The target is an Immunity protein 52 domain-containing protein from Hymenobacter, and the sequence used here may be a single domain of it. The binding site runs across several β-strands and their flanking loops, offering both aromatic side chains and positively charged ones. The binder is a 68-residue minibinder that lays two helices against this surface.

Target sequence: MHTIQFLGAYWYNRPQTLTQCVQQLAAFLVALQQHNAQLYGNWFEKAPSKQAALLKPVQLDYSSVLQVFPKNAGEASLPETSFRVGLWNGARKEQEAIQLSVALGSRETKYFPNNCLIRLRESIAAQAFYAEKANIAELEHLLRRAWQPEWLVLQ

Starting binder sequence: KKKHFSWTERDIYEEFKYQMSFLIERLKASTDKEEKVKLIEMMKASYDNYLEELAEFAKAADDDDDDD

Co-folded model of the target and the binder:
């Protein structure tokens, strides 16, 4: 039985301010939590060490989500480079970790591509939930609504 | 080697792999020379990002409390 392990939404040039990117990500995180709170209800910042990562929980309000964006990403309303954010669900085993990555606001194709990537990996909870095809379809719908991607990849 | 709860070296590689696979498929489908050039630029940016992520991973592993 095949189960999904990865979803990727991609799009080309879409200039966005930091405020717009934060609002989009926060809204998407709320939608994910409503979709499945067990899988997507607890997020932590990507961090260089396990202790630092576990100390950086992310609440879904604007101010908390803003804090996960790069501090040196530029203060301009329309950045010349993309904003890149990584989050994970705090799973005790690395193989059970669910990871979310976004690259937002890129104006030029020579910069890192705009995307939203969900890595479900071998999560037992994710395998059980997405054994029902309707749940996969809802996740695809949430990605399309949130990001209006030009491409959506399921693997 | 060193382990992190949030992001492993394998995770860094797999994100790069998915990104590069996507760009390669777009490059193969393109019939526009200008678009092909831009896709190649994006592939270079993706590789540069991968190298940066590996460097950050290596630095974080050196800073952990693990004993030898």
């Amino acid at each position: 039985m095949h189960t999904i392990q990865f979803l990727g939404a991609y799009w080309y040039n879409r200039p966005q301010t930091l405020t717009q990117c934060v609002q989009q990500l926060a809204a998407f995180l709320v939608a994910l939590q409503q979709h499945n709170a067990q899988l997507y209800g607890n997020w932590f910042e990507k961090a260089p060490s396990k202790q630092a990562a576990l100390l950086k929980p992310v609440q879904l309000d604007y101010s908390s989500v803003l804090q996960v964006f790069p501090k040196n990403a530029g203060e301009a309303s329309l950045p010349e480079t993309s904003f890149r954010v990584g989050l994970w669900n705090g799973a005790r085993k690395e193989q059970e970790a669910i990871q979310l990555s976004v690259a937002l606001g890129s104006r030029e194709t020579k910069y890192f591509p705009n995307n939203c990537l969900i890595r479900l990996r071998e999560s037992i909870a994710a395998q059980a939930f997405y054994a029902e095809k309707a749940n996969i379809a809802e996740l695809e719908h949430l990605l399309r609504r949130a990001w209006q991607p030009e491409w959506l990849v399921l693997q | 080697k060193k382990k992190h709860f949030s992001w492993t070296e394998r995770d860094i590689y797999e994100e790069f792999k998915y990104q590069m696979s996507f760009l390669i498929e777009r490059l193969k489908a393109s019939t526009d020379k200008e678009e092909k050039v831009k896709l190649i630029e994006m592939m270079k940016a993706s590789y540069d990002n991968y190298l940066e992520e590996l460097a950050e991973f290596a630095k974080a592993a050196d800073d952990d409390d693990d004993d030898d």

All structures are computer models, and every effect on binding is predicted from them rather than measured. Each variant is made from the running best, initially the starting binder, and compared with it.

## Variant 1: Phe22 to Tyr

Phe22, in the binder's first helix, rests against target Tyr10 and Trp151. Changing it to Tyr may render the binder less potent than the running best, according to the prediction, and the edit is dropped. The variant yields no reliable model of the complex. One plausible reason is that the added hydroxyl needs room and a polar partner, which this aromatic patch may not supply.

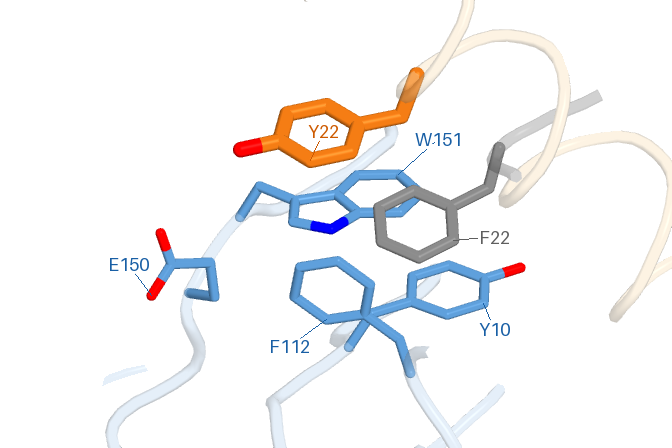
Phe22 to Tyr beside target Tyr10, Phe112 and Trp151, with the old side chain gray, the new one orange and target residues blue. The close-ups each come from a single predicted structure, whose polar contacts are dashed; only those that persist from model to model count as bonds in the text.

## Variant 2: Asn49 to Leu and Ala60 to Ile

In the binder's second helix, Asn49 hydrogen-bonds to target Arg84 and touches Phe112, while Ala60 meets target Pro48. In the variant with Leu49 and Ile60, the predicted interaction is roughly preserved, and neither edit is kept. Leu49 lies against Arg84 without a hydrogen bond, Ile60 stays on Pro48, and binder Glu53 loses its salt bridge to target Lys46. Extra nonpolar contact may offset the lost polar bonds, but the two edits cannot be judged separately.

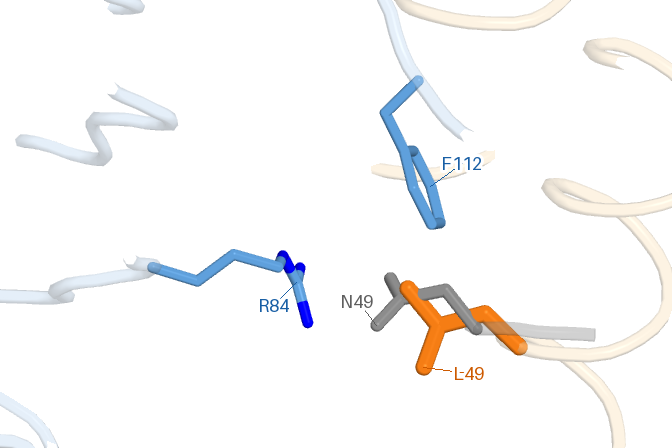
Asn49 to Leu with target Arg84 and Phe112.

## Variant 3: Thr8 to Ala

Thr8, early in the first helix, contacts target Glu94. Relative to the running best, the Ala8 variant is predicted to bind better, and it becomes the new running best. The binder shifts, bringing Ala8 against target Pro48. Binder Trp7 reaches target Ser49 and Lys50, and binder Arg10 forms a salt bridge with Glu94, while binder Ser6 gives up its contacts with Ala47 and Trp88. A smaller side chain that favors helices probably lets this end settle against the Pro48 loop.

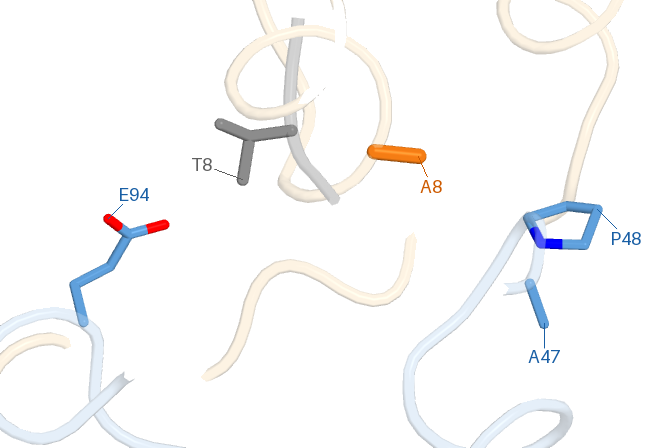
Thr8 to Ala with target Ala47, Pro48 and Glu94.

## Variant 4: Glu14 to Lys and Phe57 to Ile

Glu14, in the first helix, forms salt bridges with target Arg119 and Arg121. Phe57, in the second, lies on target Ala47 and Pro48. The binder carrying Lys14 and Ile57 is predicted to underperform the running best by a wide margin, and both edits are discarded. No dependable binding arrangement emerges. Reversing the charge beside the arginines is a likely cause, although the loss of the aromatic ring could also contribute.

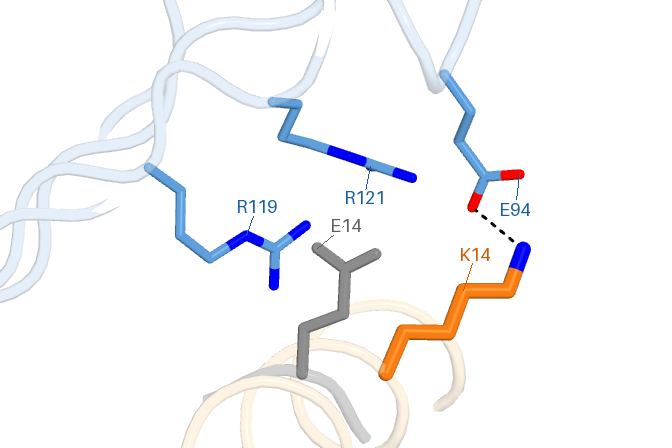
Glu14 to Lys with target Glu94, Arg119 and Arg121.

## Variant 5: Met42 to Phe

Met42, in the second helix, touches target Tyr12 and the loop from Thr109 to Pro113. Once it becomes Phe, the modelled interaction stays about as strong as in the running best, and Met is retained. Phe42 contacts only Pro113, but other residues adjust: binder Asp11 pairs with target Arg121, and binder Phe22 reaches Val153. These gains may compensate for a rigid ring that follows the loop less closely than flexible methionine does.

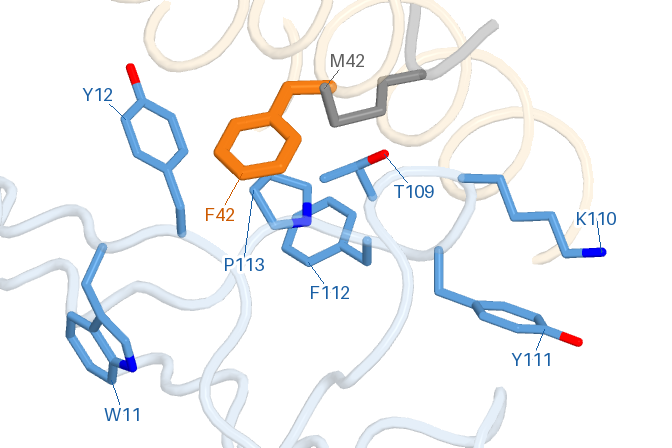
Met42 to Phe with target Tyr12 and the Thr109 to Pro113 loop.

## Variant 6: Glu15 to Arg

Glu15, in the first helix, makes a salt bridge with target Arg84. The binder bearing Arg15 is expected to bind far less well than the running best, so the edit is set aside. Arg15 hydrogen-bonds to target Ser101 and touches Leu117, but it also puts a positive charge near Arg84. Replacing attraction with repulsion probably outweighs those contacts.

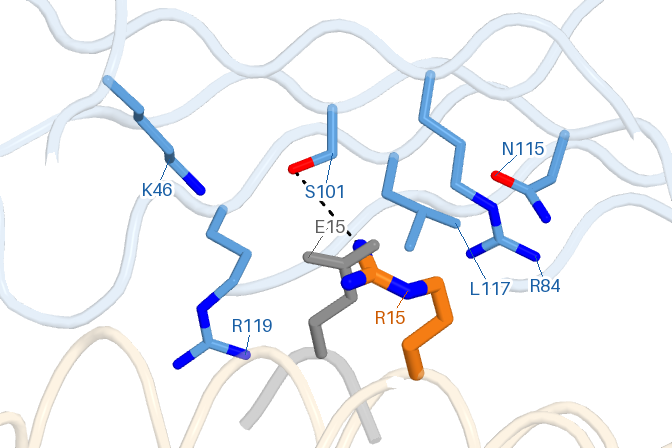
Glu15 to Arg with target Arg84, Ser101, Leu117 and Arg119.

## Variant 7: Glu41 to Gly

Glu41, in the second helix, only grazes target Lys110. Gly at this position may leave the binder less potent than the running best, the model suggests, and it is not adopted. Gly41 makes slight contact with target Tyr111, and the neighboring binder Met42 loses Thr109 and Pro113. Glycine tends to destabilize helices, so it may loosen the segment that positions Met42.

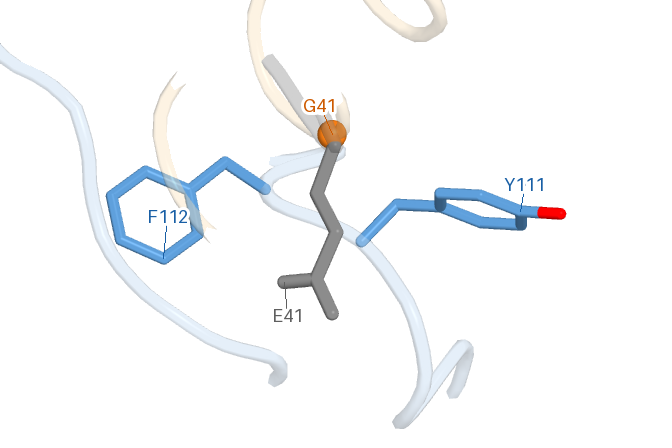
Glu41 to Gly with target Tyr111 and Phe112, the earlier binder superposed on the new pose.

## Variant 8: Glu14 to Arg

This edit replaces binder Glu14, the partner of target Arg119 and Arg121, with another arginine. In the Arg14 variant, the predicted interaction is greatly weakened, and Glu stays. The model cannot place the binder with confidence. With no second edit involved, the loss traces to position 14, most likely because a positive side chain now faces a positive patch.

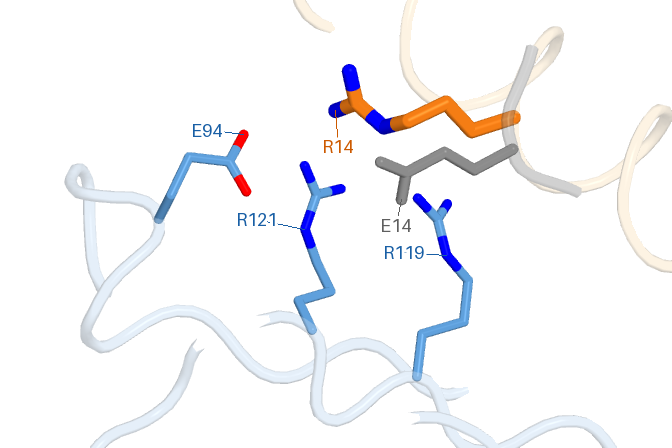
Glu14 to Arg with target Glu94, Arg119 and Arg121.

## Variant 9: Met42 to Ile and Ser46 to Arg

Binder Met42 spans target Tyr12 and the Thr109 to Pro113 loop, and Ser46, one helical turn along, touches target Phe112. Relative to the running best, the variant with Ile42 and Arg46 is predicted to bind much worse, and it is not carried forward. Its placement on the target is uncertain. Branched isoleucine may fit the loop poorly, or the long, charged arginine may crowd Phe112, but neither edit is isolated.

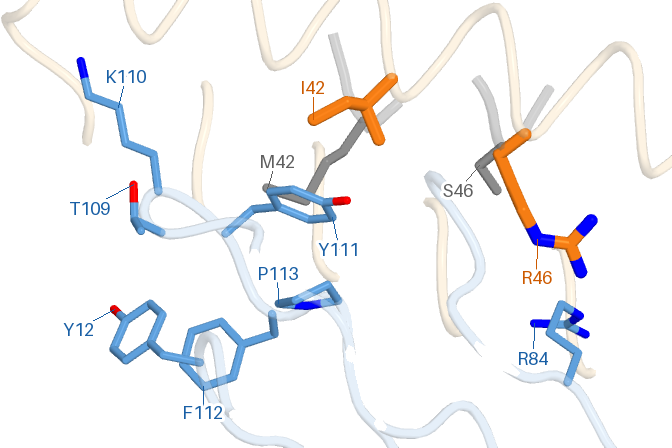
Met42 to Ile and Ser46 to Arg with target Tyr12, Arg84 and the Thr109 to Pro113 loop.

## Variant 10: Leu39 to Arg and Glu53 to Gln

Both second-helix residues make only light contact, Leu39 with target Tyr12 and Glu53 with target Lys46 and Arg84. Carrying Arg39 and Gln53, the binder falls far short of the running best in predicted binding, and both edits are dropped. No trustworthy complex is obtained. Together the edits make the binder more positive, which may suit this basic site poorly, and losing Leu39 could also disturb the packing between its helices.

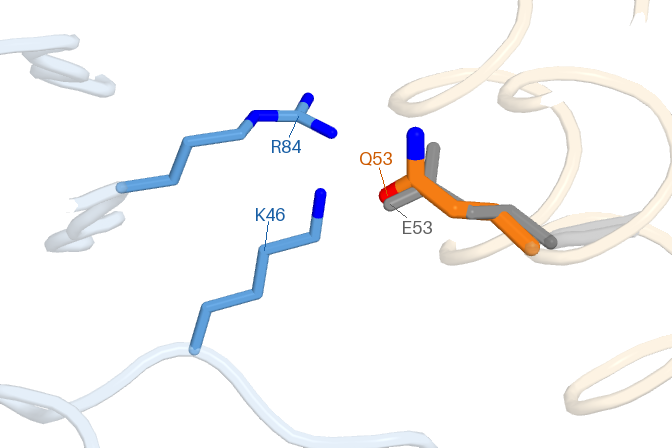
Glu53 to Gln with target Lys46 and Arg84, the variant superposed on the earlier design's pose.

## Variant 11: Glu35 to Lys

Glu35, near the start of the second helix, brushes target Tyr12. Once it is changed to Lys, the predicted interaction is severely undermined, and the running best stands. The model finds no convincing way to dock the variant. Such a slight contact does not explain so large an effect, though the added positive charge may play a part.

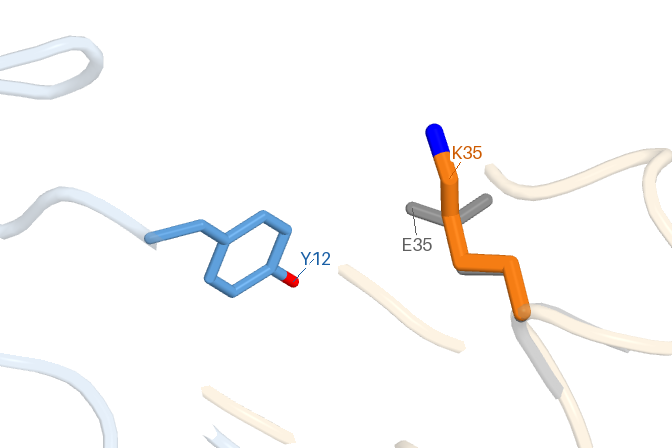
Glu35 to Lys with target Tyr12, the variant superposed on the earlier design's pose.

## Variant 12: Glu14 to Lys

Here Lys replaces binder Glu14, which pairs with target Arg119 and Arg121, while Phe57 is left intact. The binder bearing this edit is computed to perform far below the running best, and it is discarded. The binder shifts, and Lys14 forms a salt bridge with target Glu94 but remains near the like-charged Arg121. Binder Phe22 and Met42 both lose contacts with the Thr109 to Pro113 loop. This edit alone is thus enough for a large loss, and, as with Arg14, charge reversal is the likely reason.

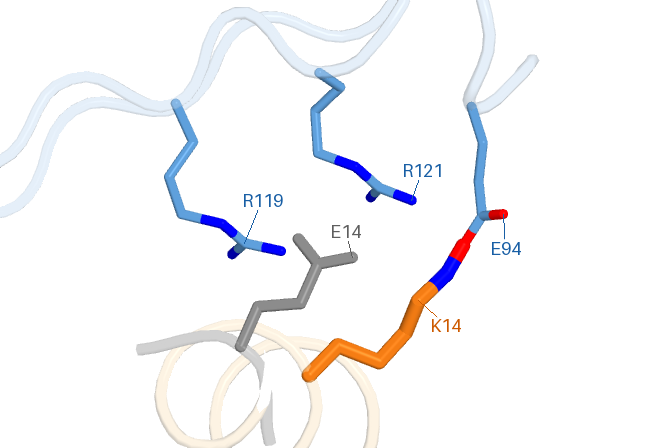
Glu14 to Lys with target Glu94, Arg119 and Arg121.

## Variant 13: Arg26 to His

Arg26, late in the first helix, lies against target Trp151. Changing it to His may make the binder much less potent than the running best, by this prediction, so Arg is retained. His26 still touches Trp151 and even hydrogen-bonds to it, so the contacts do not account for the result. Arginine's long, charged side chain may simply suit the face of the tryptophan ring better.

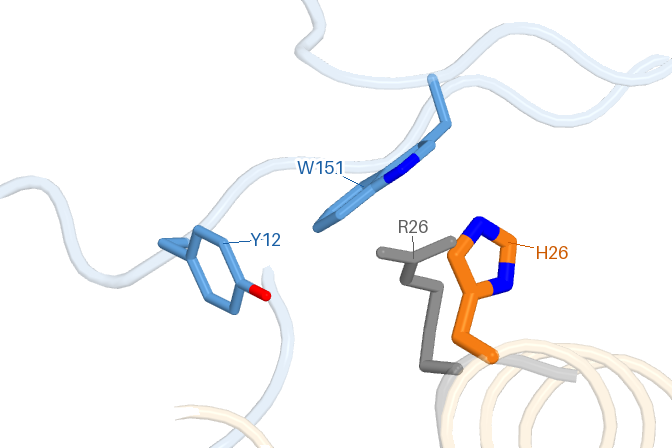
Arg26 to His with target Tyr12 and Trp151.

## Variant 14: Tyr18 to Ile

Tyr18, midway along the first helix, contacts target Phe6, Arg119 and Gln155. In the Ile18 variant, the predicted interaction is strengthened, and this design becomes the running best. Ile18 keeps only the Phe6 contact. Binder Asp11 gains a salt bridge with target Arg121, binder Phe22 trades Pro113 and Trp151 for Val153, and binder Leu23 reaches Trp151. A compact hydrophobic side chain probably lets the helix sit more comfortably on the strands.

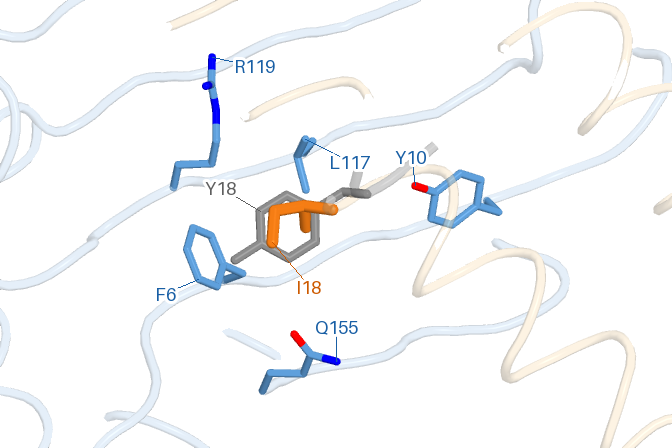
Tyr18 to Ile with target Phe6, Leu117, Arg119 and Gln155.

## Variant 15: Gln19 to His and Phe57 to Tyr

In the running best, binder Gln19 touches target Tyr10, and Phe57 has no consistent contact with the target. Relative to that design, the variant with His19 and Tyr57 is expected to bind better, and both edits are carried forward. His19 hydrogen-bonds to Tyr10 and nestles among target Tyr10, Phe112, Asn115 and Leu117, while Tyr57 rests on target Pro48. Histidine's polar ring seems well matched to this partly aromatic pocket, and tyrosine often stacks well on proline, but their shares of the gain are unknown.

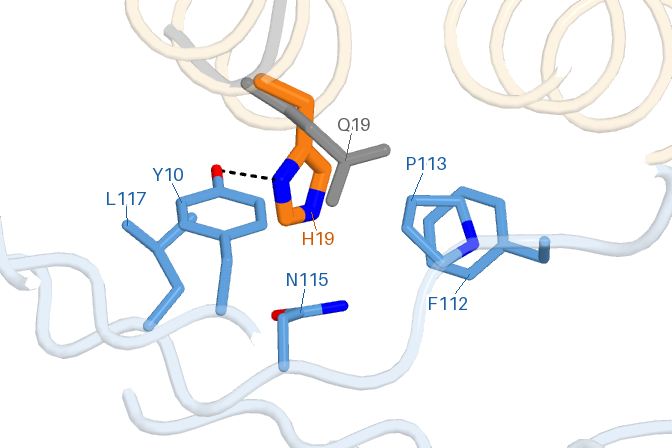
Gln19 to His with target Tyr10, Phe112, Asn115 and Leu117.

## Variant 16: Asp65 to Ser

Asp65, in the binder's acidic tail, makes marginal contact with target Lys50 and Arg92. The binder carrying Ser65 roughly matches the running best in predicted binding, and the edit is not kept. Residue 65 now makes a backbone hydrogen bond with Lys50, which binder Asp64 also touches. The tail is probably flexible and acidic enough to spare one charge.

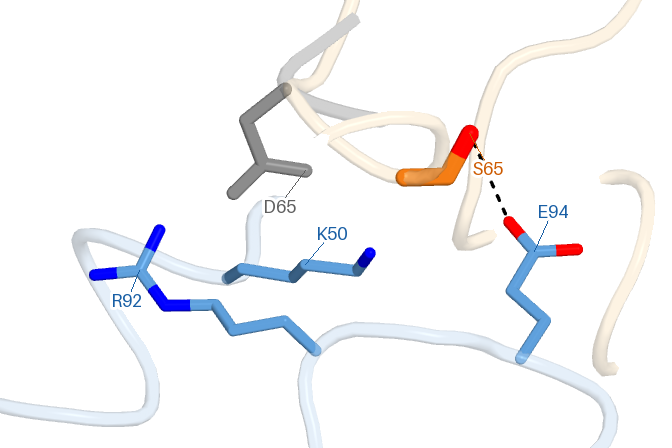
Asp65 to Ser with target Lys50 and Arg92, the earlier binder superposed on the new pose.

## The best design and what the target favors

The best design overall is variant 15, which combines Thr8 to Ala, Tyr18 to Ile, Gln19 to His and Phe57 to Tyr. It is predicted to bind far better than the starting binder, and its interface is modelled with confidence.

Final binder sequence: KKKHFSWAERDIYEEFKIHMSFLIERLKASTDKEEKVKLIEMMKASYDNYLEELAEYAKAADDDDDDD

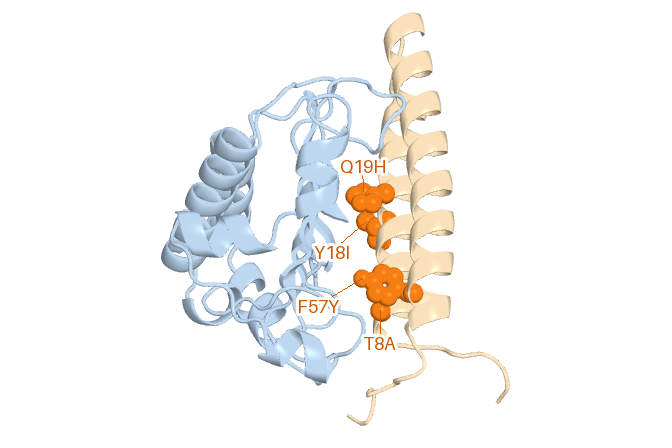
The final complex, with the target pale blue, the binder pale orange and side chains that differ from the start as orange spheres.

The predictions favor acidic side chains facing the target's basic center. In the final model, binder Asp11 pairs with target Lys46 and Arg119, Glu14 with Arg119 and Arg121, Glu15 with Arg84 and Arg119, and Glu53 with Arg84. Of these, positions 14 and 15 are tested alone, and positive charge at either brings a large predicted loss.

Beside these charges, the predictions favor closely fitted packing on the target's strands: compact Ile18 on Phe6 and Leu117, Phe22 rather than Tyr near Tyr10, and Arg26 rather than His on Trp151. At the target's Pro48 loop, a small Ala8 is preferred, with binder Trp7 alongside. His19 in the Tyr10 pocket and Tyr57 on Pro48 are supported as a pair. Binder position 42 accepts Met or Phe against the target's Pro113 loop.

Besides positive charge at binder positions 14 and 15, the predictions advise against Lys at 35, Gly at 41, and the combinations Ile42 with Arg46 and Arg39 with Gln53. They also suggest that a lightly touching residue is not always free to change, and that a new hydrogen bond or salt bridge helps little if its surroundings do not suit the side chain.